The binder covers a largely hydrophobic surface on an Enterococcus acyltransferase, where loops display aromatic and aliphatic side chains among polar ones, beside a helix near the start of the chain.

Target sequence: MDPIIEKRLKLINTFENNQLRILLFRKSVRSCGEELFLGKDVFFLSGSNITIGKNVIVMDNVCFLDFDTINIGNNVIIGEGVTVYPGVTVGDNVILNPFTVVKKSIF

Starting nanobody (VHH): EVQLQASGGGLVQAGGSLRLSCAASRSLDSFAAMGWYRQAPGKQRELVASIRYFGSTIYPDSVKGRFAISRDNAENTVYLQMNSLKPEDTAVYYCNTLDFSGREFWGQGTQVTVSS

The predicted pose of the binder on its target:
Amino acid sequence: MDPIIEKRLKLINTFENNQLRILLFRKSVRSCGEELFLGKDVFFLSGSNITIGKNVIVMDNVCFLDFDTINIGNNVIIGEGVTVYPGVTVGDNVILNPFTVVKKSIF
Amino acid sequence: EVQLQASGGGLVQAGGSLRLSCAASRSLDSFAAMGWYRQAPGKQRELVASIRYFGSTIYPDSVKGRFAISRDNAENTVYLQMNSLKPEDTAVYYCNTLDFSGREFWGQGTQVTVSS
């Protein structure tokens, strides 16, 4: 784990001000659209391989294994405890149920 | 390569408790997630508990409040404390780990049998 990324994740997951949490998360990912909801205890490896559309809900304990590119579309709900594998694209309007392990792209 | 050794299964009466252990051949801080799954005969393998890199835990509703996952980084070991056991908890329990590249590693199963 890169110490700089680890420190950034700790800050994202400990700030009480939700706007600051979202701002730091936006700066950590490649791109992120408007209207992000960001739950607690989220994880990413680098952040820089993640693109996220608008109106995305990221619930608690979501894990992005962005060892390779992860693309999240618009209007996506990512349920609690979901893990997104490297190289996965999640299409627009997808709802990922809690505890899903997304090993392949889903549209 | 990661070796995982699961142990602690056995026969227990309904309402009883059991603690499973999973010893890893690598430091636990090399994994994004560690967890316990179970599989009953004729059923698909299902998650029962996961502990994330920073220590947060997740449980499906079927075990929430009864099972607790924990870890000991010094011993490279993950634990599953199972309380208030029911006959429907009877299954082979597997530990697994997930590294940062998306590779999964699985232990051999340990049988848990809960008699009524």
């Amino acid at each position: 784990m890169d110490p700089i990324i680890e420190k950034r994740l700790k800050l994202i997951n400990t700030f009480e001000n939700n706007q600051l949490r979202i701002l730091l998360f936006r700066k950590s990912v490649r791109s992120c659209g408007e209207e992000l909801f960001l739950g607690k205890d989220v994880f990413f490896l680098s952040g820089s391989n993640i693109t996220i559309g608008k109106n995305v809900i990221v619930m608690d304990n979501v894990c992005f294994l962005d060892f390779d590119t992860i693309n999240i579309g618009n209007n996506v709900i990512i349920g609690e405890g979901v893990t997104v594998y490297p190289g996965v694209t999640v299409g627009d309007n997808v709802i990922l149920n809690p505890f899903t392990v997304v090993k392949k792209s889903i549209f | 390569e990661v070796q995982l050794q699961a142990s602690g299964g056995g026969l227990v009466q309904a309402g009883g408790s059991l603690r499973l252990s999973c010893a890893a051949s690598r430091s636990l801080d090399s994994f994004a997630a560690m967890g316990w799954y179970r599989q009953a005969p004729g059923k698909q393998r299902e998650l029962v508990a996961s502990i994330r890199y920073f220590g947060s835990t997740i449980y499906p509703d079927s075990v929430k409040g009864r099972f607790a996952i924990s870890r000991d980084n010094a011993e490279n070991t993950v634990y599953l404390q199972m309380n208030s056991l029911k006959p429907e908890d009877t299954a082979v329990y597997y530990c697994n780990t997930l590294d940062f590249s998306g590779r999964e590693f699985w232990g051999q199963g340990t049988q848990v049998t809960v008699s009524s």

Residues are numbered sequentially along each chain, not by an antibody scheme. The binder's CDR2 meets the target's helix at E6, L9 and K10 and its loops around F43 and N61, while CDR3 lies across target F43, L45, L65, F67 and Y85. None of these binders has been made or tested, so all structures and binding effects are predictions. Each variant is built on, and compared with, the best design so far, called the template.

## Variant 1: Y53V

Binder Y53, in CDR2, rests against target M1 and F43 and hydrogen-bonds to E6. With valine there, the variant ranks lower and is set aside. No reliable binding geometry emerges, but valine presumably lacks both the ring's reach and its hydroxyl.

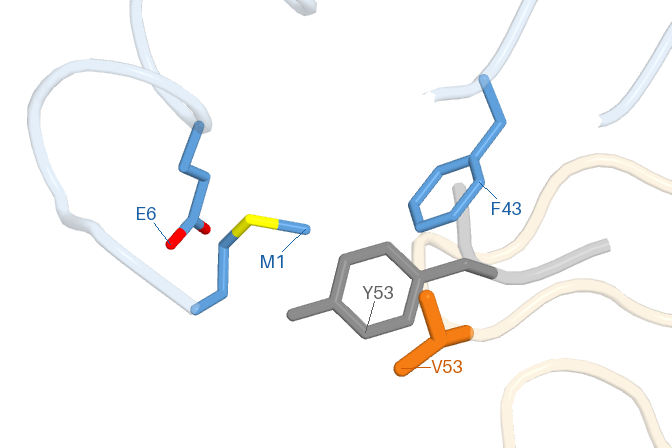
Y53V is shown with the old side chain gray, the new one orange, and target M1, E6 and F43 blue. The close-ups each come from a single predicted structure, whose polar contacts are dashed; the discussion ignores those that don't recur across predictions.

## Variant 2: S56R+E104Q

In CDR2, S56 touches target D41 and hydrogen-bonds to N61. In CDR3, E104 lies against target Y85, hydrogen-bonds to it and forms a salt bridge with K103. Predicted affinity is far lower, and the complex cannot be modelled with confidence. Arginine may crowd its site, and glutamine cannot form a salt bridge; either could be responsible.

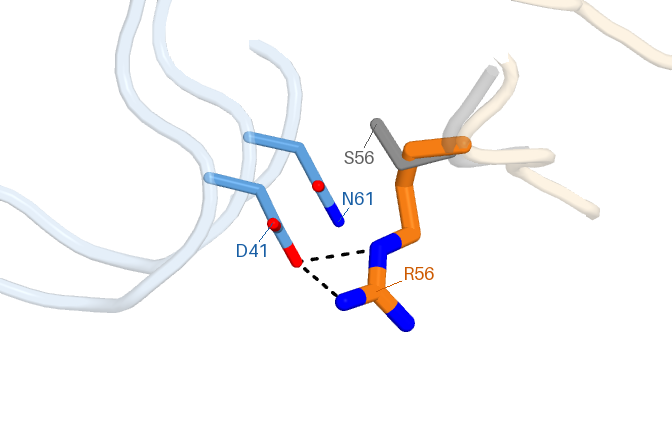
S56R is shown beside target D41 and N61.

## Variant 3: F54Y+T57W

F54 of CDR2 sits against target E6, L9, K10 and F43, whereas binder T57 only grazes target N61. The result is a large predicted loss, with no dependable placement. Both substitutions add bulk, but their effects cannot be separated.

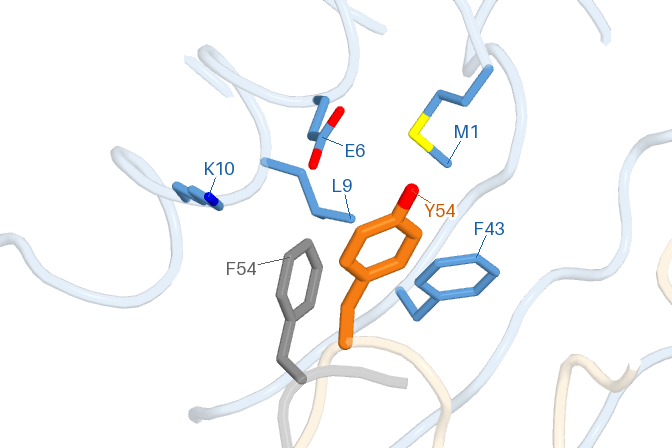
F54Y appears among target M1, E6, L9, K10 and F43.

## Variant 4: S56N+S101R

Two binder serines change: S56, next to target D41 and N61, and S101 of CDR3, against target F67. This variant is predicted to bind much more tightly and becomes the template. N56 keeps the D41 contact and the hydrogen bond to N61, and R101 stays on F67. The amide may bond with better geometry, or arginine may cover the ring more fully, but neither substitution can be credited alone.

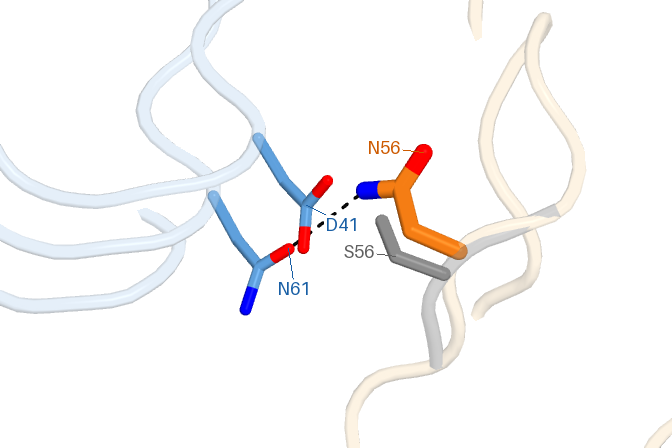
S56N is drawn with target D41 and N61.

## Variant 5: L98F+R101G

In CDR3, L98 contacts target L65 and Y85, and the newly placed R101 contacts F67. The pair ranks lower than the template. F98 touches target L65 and T83 instead, G101 only brushes F67 and P86, and the backbone of binder G102 gains a hydrogen bond to target Y85. That bond apparently does not make up for the lost packing.

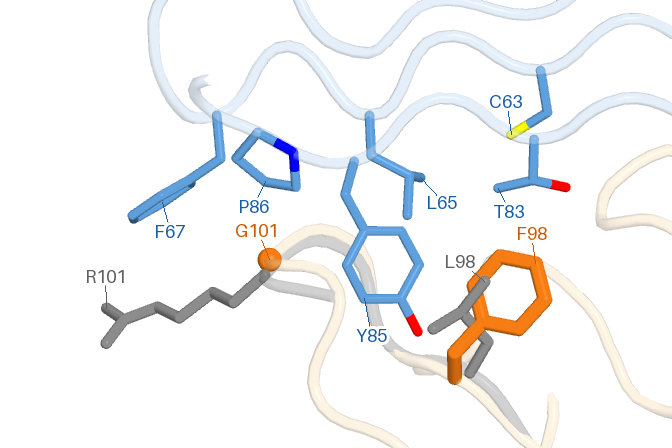
L98F+R101G is shown against target C63, L65, F67, T83, Y85 and P86.

## Variant 6: F100Y

The ring of F100, in CDR3, lies on target F43 and L45. Adding a hydroxyl is expected to give a much weaker binder. Y100 keeps both partners, while target F43 loses binder F54 and gains binder A32. A polar group may be costly on this hydrophobic patch and may shift the neighbouring loops.

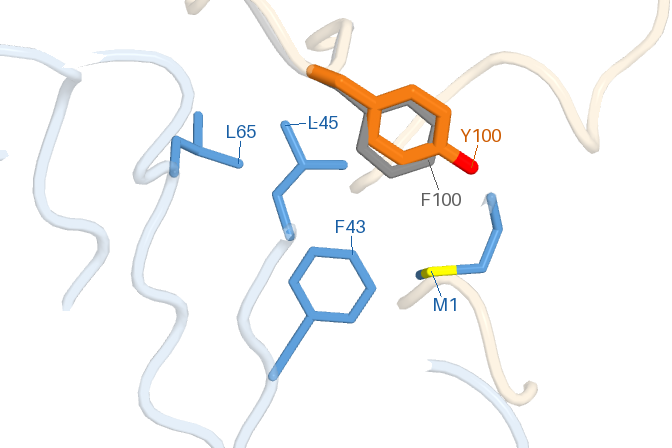
F100Y appears with target M1, F43, L45 and L65.

## Variant 7: D99I+F100W

Binder D99 makes only glancing contact with target L65, while its neighbour F100 covers target F43 and L45. The variant ranks far lower. I99 remains peripheral, W100 additionally reaches target M1 and L65, and binder Y53 loses its hydrogen bond to target E6. The wider contact may come at the price of displacing CDR2.

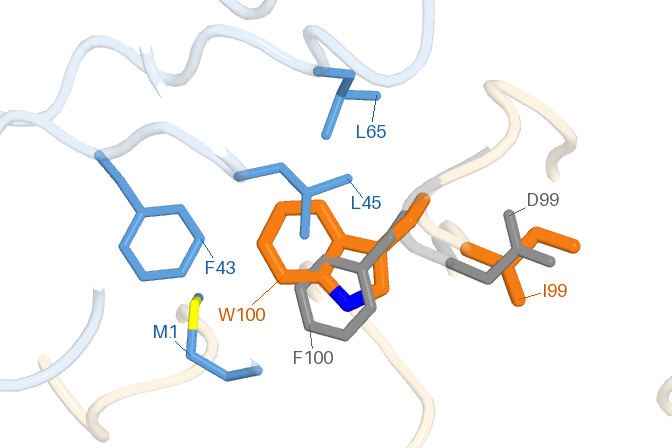
D99I+F100W is drawn beside target M1, F43, L45 and L65.

## Variant 8: R101D

This substitution reverses the charge of the CDR3 residue resting on target F67. A large predicted loss follows. D101 still touches F67, but the hydrogen bond from binder Y53 to target E6 disappears. A short carboxylate is probably a poorer partner for an aromatic face than a long, cationic side chain.

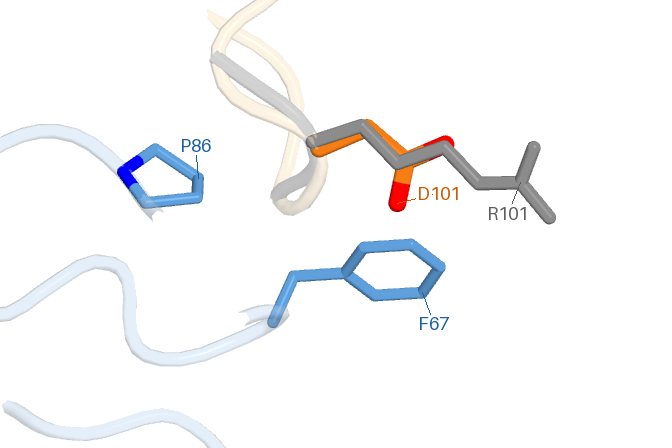
R101D is shown near target F67 and P86.

## Variant 9: Y53D

Aspartate replaces the CDR2 tyrosine that contacts target M1 and F43 and hydrogen-bonds to E6. The variant is predicted to bind far more weakly, and its position on the target is uncertain. Besides removing the ring, the substitution probably brings a negative charge close to that of E6.

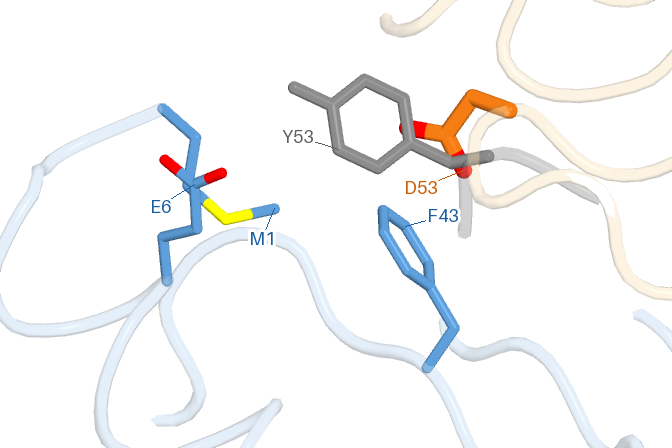
Y53D appears beside target M1, E6 and F43.

## Variant 10: F100W

Binder F100, on target F43 and L45, now becomes tryptophan with D99 left intact. Predicted affinity is much lower, and no trustworthy complex is obtained. Tryptophan is therefore unfavorable by itself, perhaps because its double ring is too large for the site.

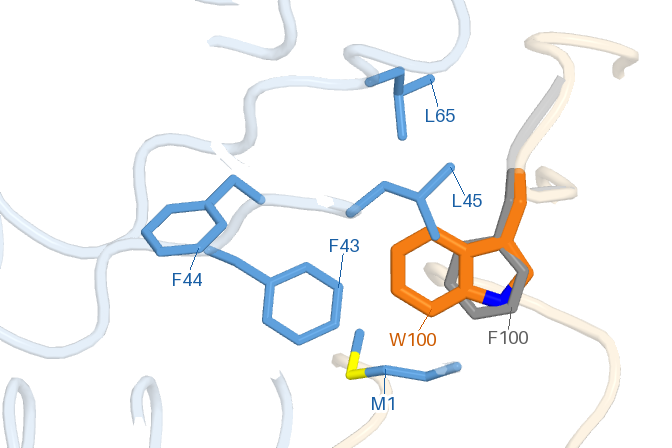
F100W is drawn among target M1, F43, F44, L45 and L65.

## Variant 11: G102L

G102 of CDR3 skims target L65, Y85 and P86. Leucine in its place ranks far lower, without a well-defined binding mode. Although the neighbours are hydrophobic, there may be no room for a side chain, or the loop may need the backbone freedom of glycine.

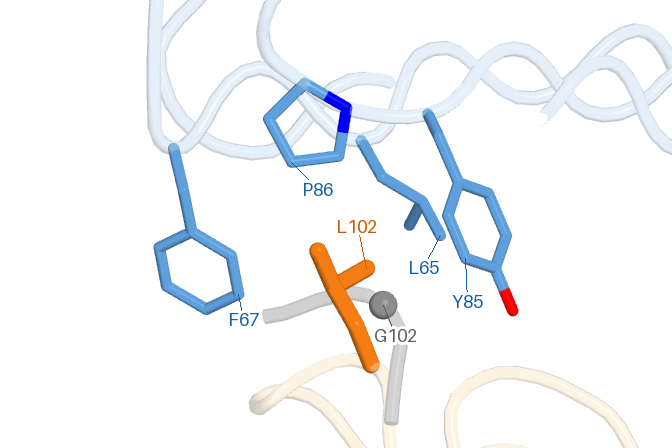
G102L is shown with target L65, F67, Y85 and P86.

## Variant 12: Y53R

A positive charge replaces binder Y53, the partner of target M1, F43 and E6. The expected result is a much weaker binder, whose contacts cannot be assigned. Arginine could in principle pair with E6, so the loss suggests that aromatic packing matters more here than complementary charge.

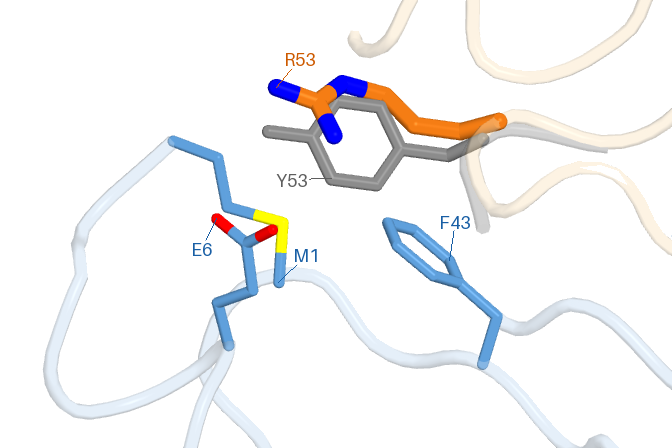
Y53R is drawn near target M1, E6 and F43.

## Variant 13: F100A

Alanine removes the CDR3 ring that covers target F43 and L45. The predicted loss is large, and modelling gives no convincing arrangement. A methyl group probably leaves too much of this hydrophobic patch uncovered.

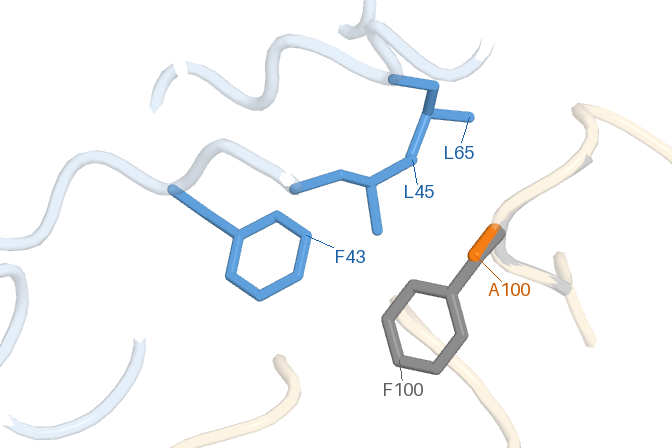
F100A appears against target F43, L45 and L65.

## Variant 14: Y59A

Y59, at the end of CDR2, has only marginal contact with target F99. The alanine variant ranks higher, and Y59A joins S56N+S101R in the template. A59 touches F99 just as lightly, so the contacts do not explain the predicted gain.

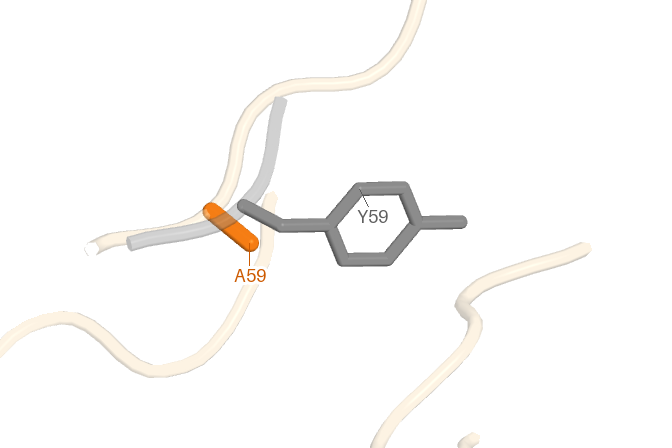
Y59A is shown with no target residue close enough to draw.

## Variant 15: F54L+F100T

Two binder phenylalanines change: F54, against target E6, L9, K10 and F43, and F100, against target F43 and L45. Predicted affinity is far lower, with no reliable model of the complex. Earlier results at position 100 cast suspicion on the small, polar threonine, although this pair does not isolate it.

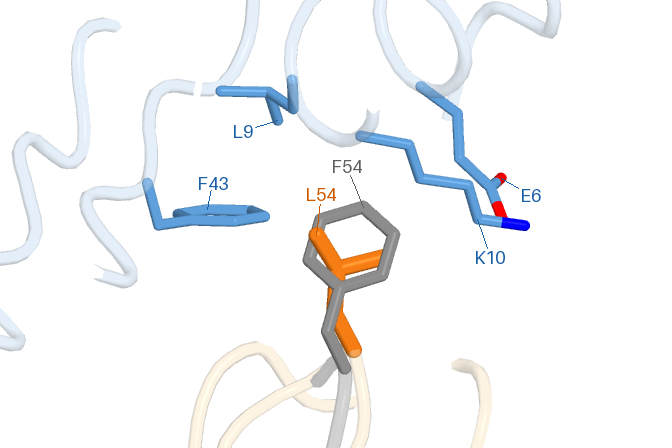
F54L is drawn with target E6, L9, K10 and F43.

## Variant 16: E104Y

Binder E104 engages target Y85 through packing and a hydrogen bond, and target K103 through a salt bridge. With tyrosine, the nanobody is predicted to bind much more weakly. Its placement is unresolved, but loss of the charge pair and the added bulk are both plausible causes.

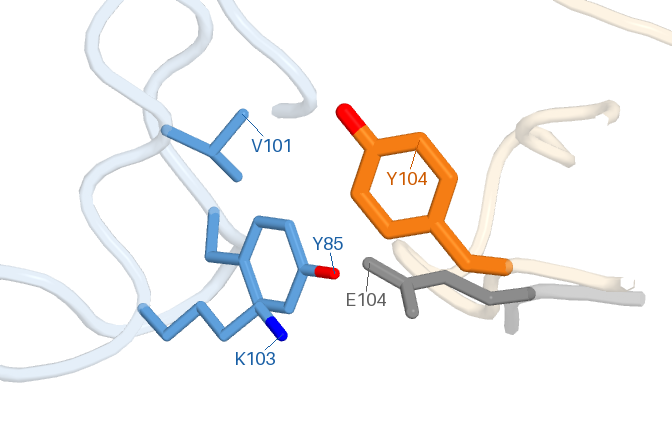
E104Y appears near target Y85, V101 and K103.

## Variant 17: T57N

T57 of CDR2 scarcely reaches target N61. The asparagine variant ranks far lower. N57 makes no consistent target contact, and binder E104 no longer packs against target Y85. Threonine's branched side chain may help hold the strand in shape, which would make the effect indirect.

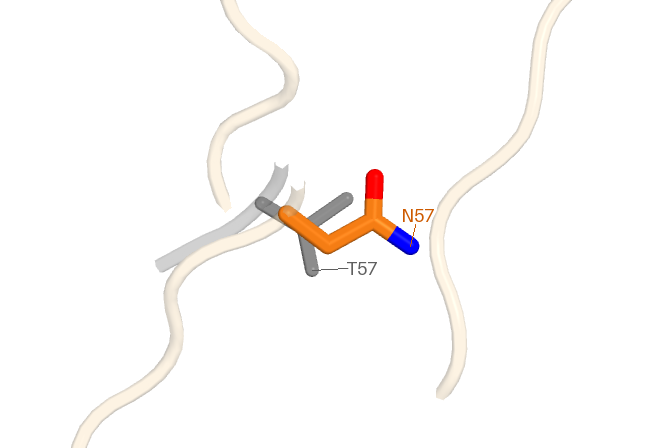
T57N is shown without target residues, none being near enough to draw.

## Variant 18: N56H

Binder N56 sits against target D41 and hydrogen-bonds to N61. Histidine brings a large predicted loss and leaves the binding geometry in doubt. Its ring may be too bulky, or wrongly angled, for a site that accepts serine and asparagine.

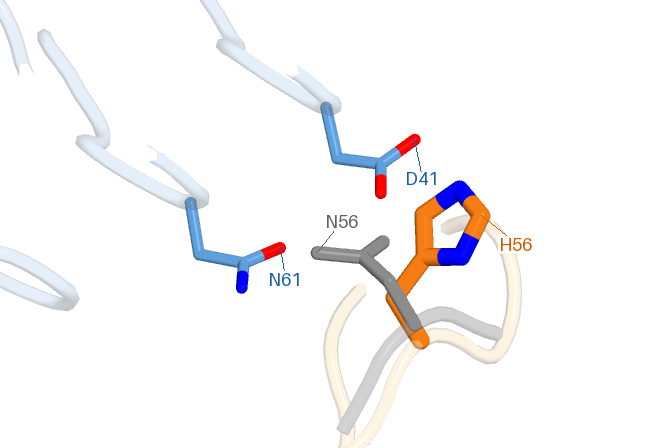
N56H is drawn beside target D41 and N61.

## Variant 19: F54L

Leucine alone now replaces binder F54, which contacts target E6, L9, K10 and F43. Predicted affinity is higher, and the substitution is carried forward. L54 keeps all these partners except K10, and binder Y53 now packs against target E6 as well as hydrogen-bonding to it. The smaller hydrophobic side chain may let CDR2 settle against the helix. This result also points to F100T as the source of the loss in variant 15.

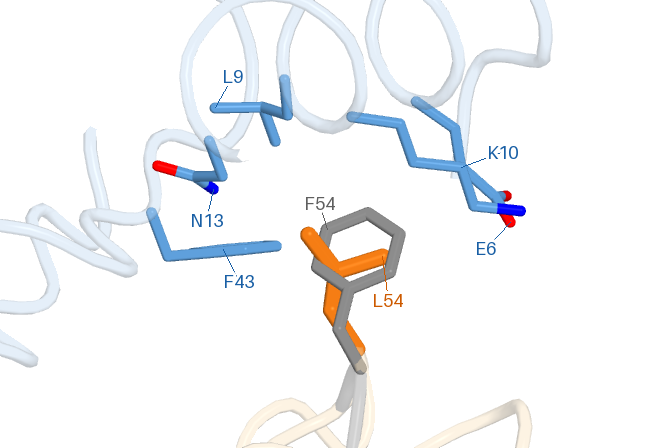
F54L appears among target E6, L9, K10, N13 and F43.

## The resulting design

The best design carries F54L+S56N+Y59A+S101R. It ranks far higher than the starting nanobody, and its interface is modelled with confidence.

Final sequence: EVQLQASGGGLVQAGGSLRLSCAASRSLDSFAAMGWYRQAPGKQRELVASIRYLGNTIAPDSVKGRFAISRDNAENTVYLQMNSLKPEDTAVYYCNTLDFRGREFWGQGTQVTVSS

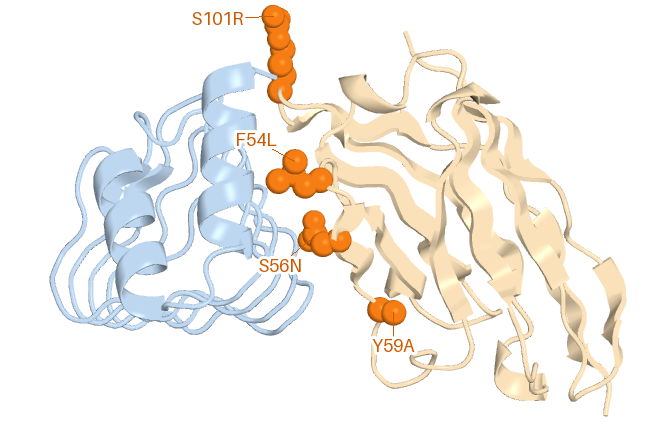
The whole complex shows the target in pale blue and the binder in pale orange, with the substituted side chains as orange spheres.

The predictions favor a binder that surrounds target F43 with closely sized hydrophobic side chains. Position 100 calls for phenylalanine, position 53 for a tyrosine that also hydrogen-bonds to target E6, and position 54 for leucine over phenylalanine. Binder L98 extends the packing to target L65 and Y85. Binder L47, I58 and P60 cover target F99, and R52 hydrogen-bonds to target G81 and T83, though these four positions remain unvaried.

Around this core, the favored binder has a compact polar residue at 56 for target N61, arginine at 101 against target F67, and glutamate at 104 for target Y85 and K103. Alanine is preferred to tyrosine at 59 for no evident reason. The predictions argue against altering the rings at 53 and 100, adding bulk at 56 or 102, placing a negative charge at 101, removing the one at 104, or replacing T57, however little it touches the target.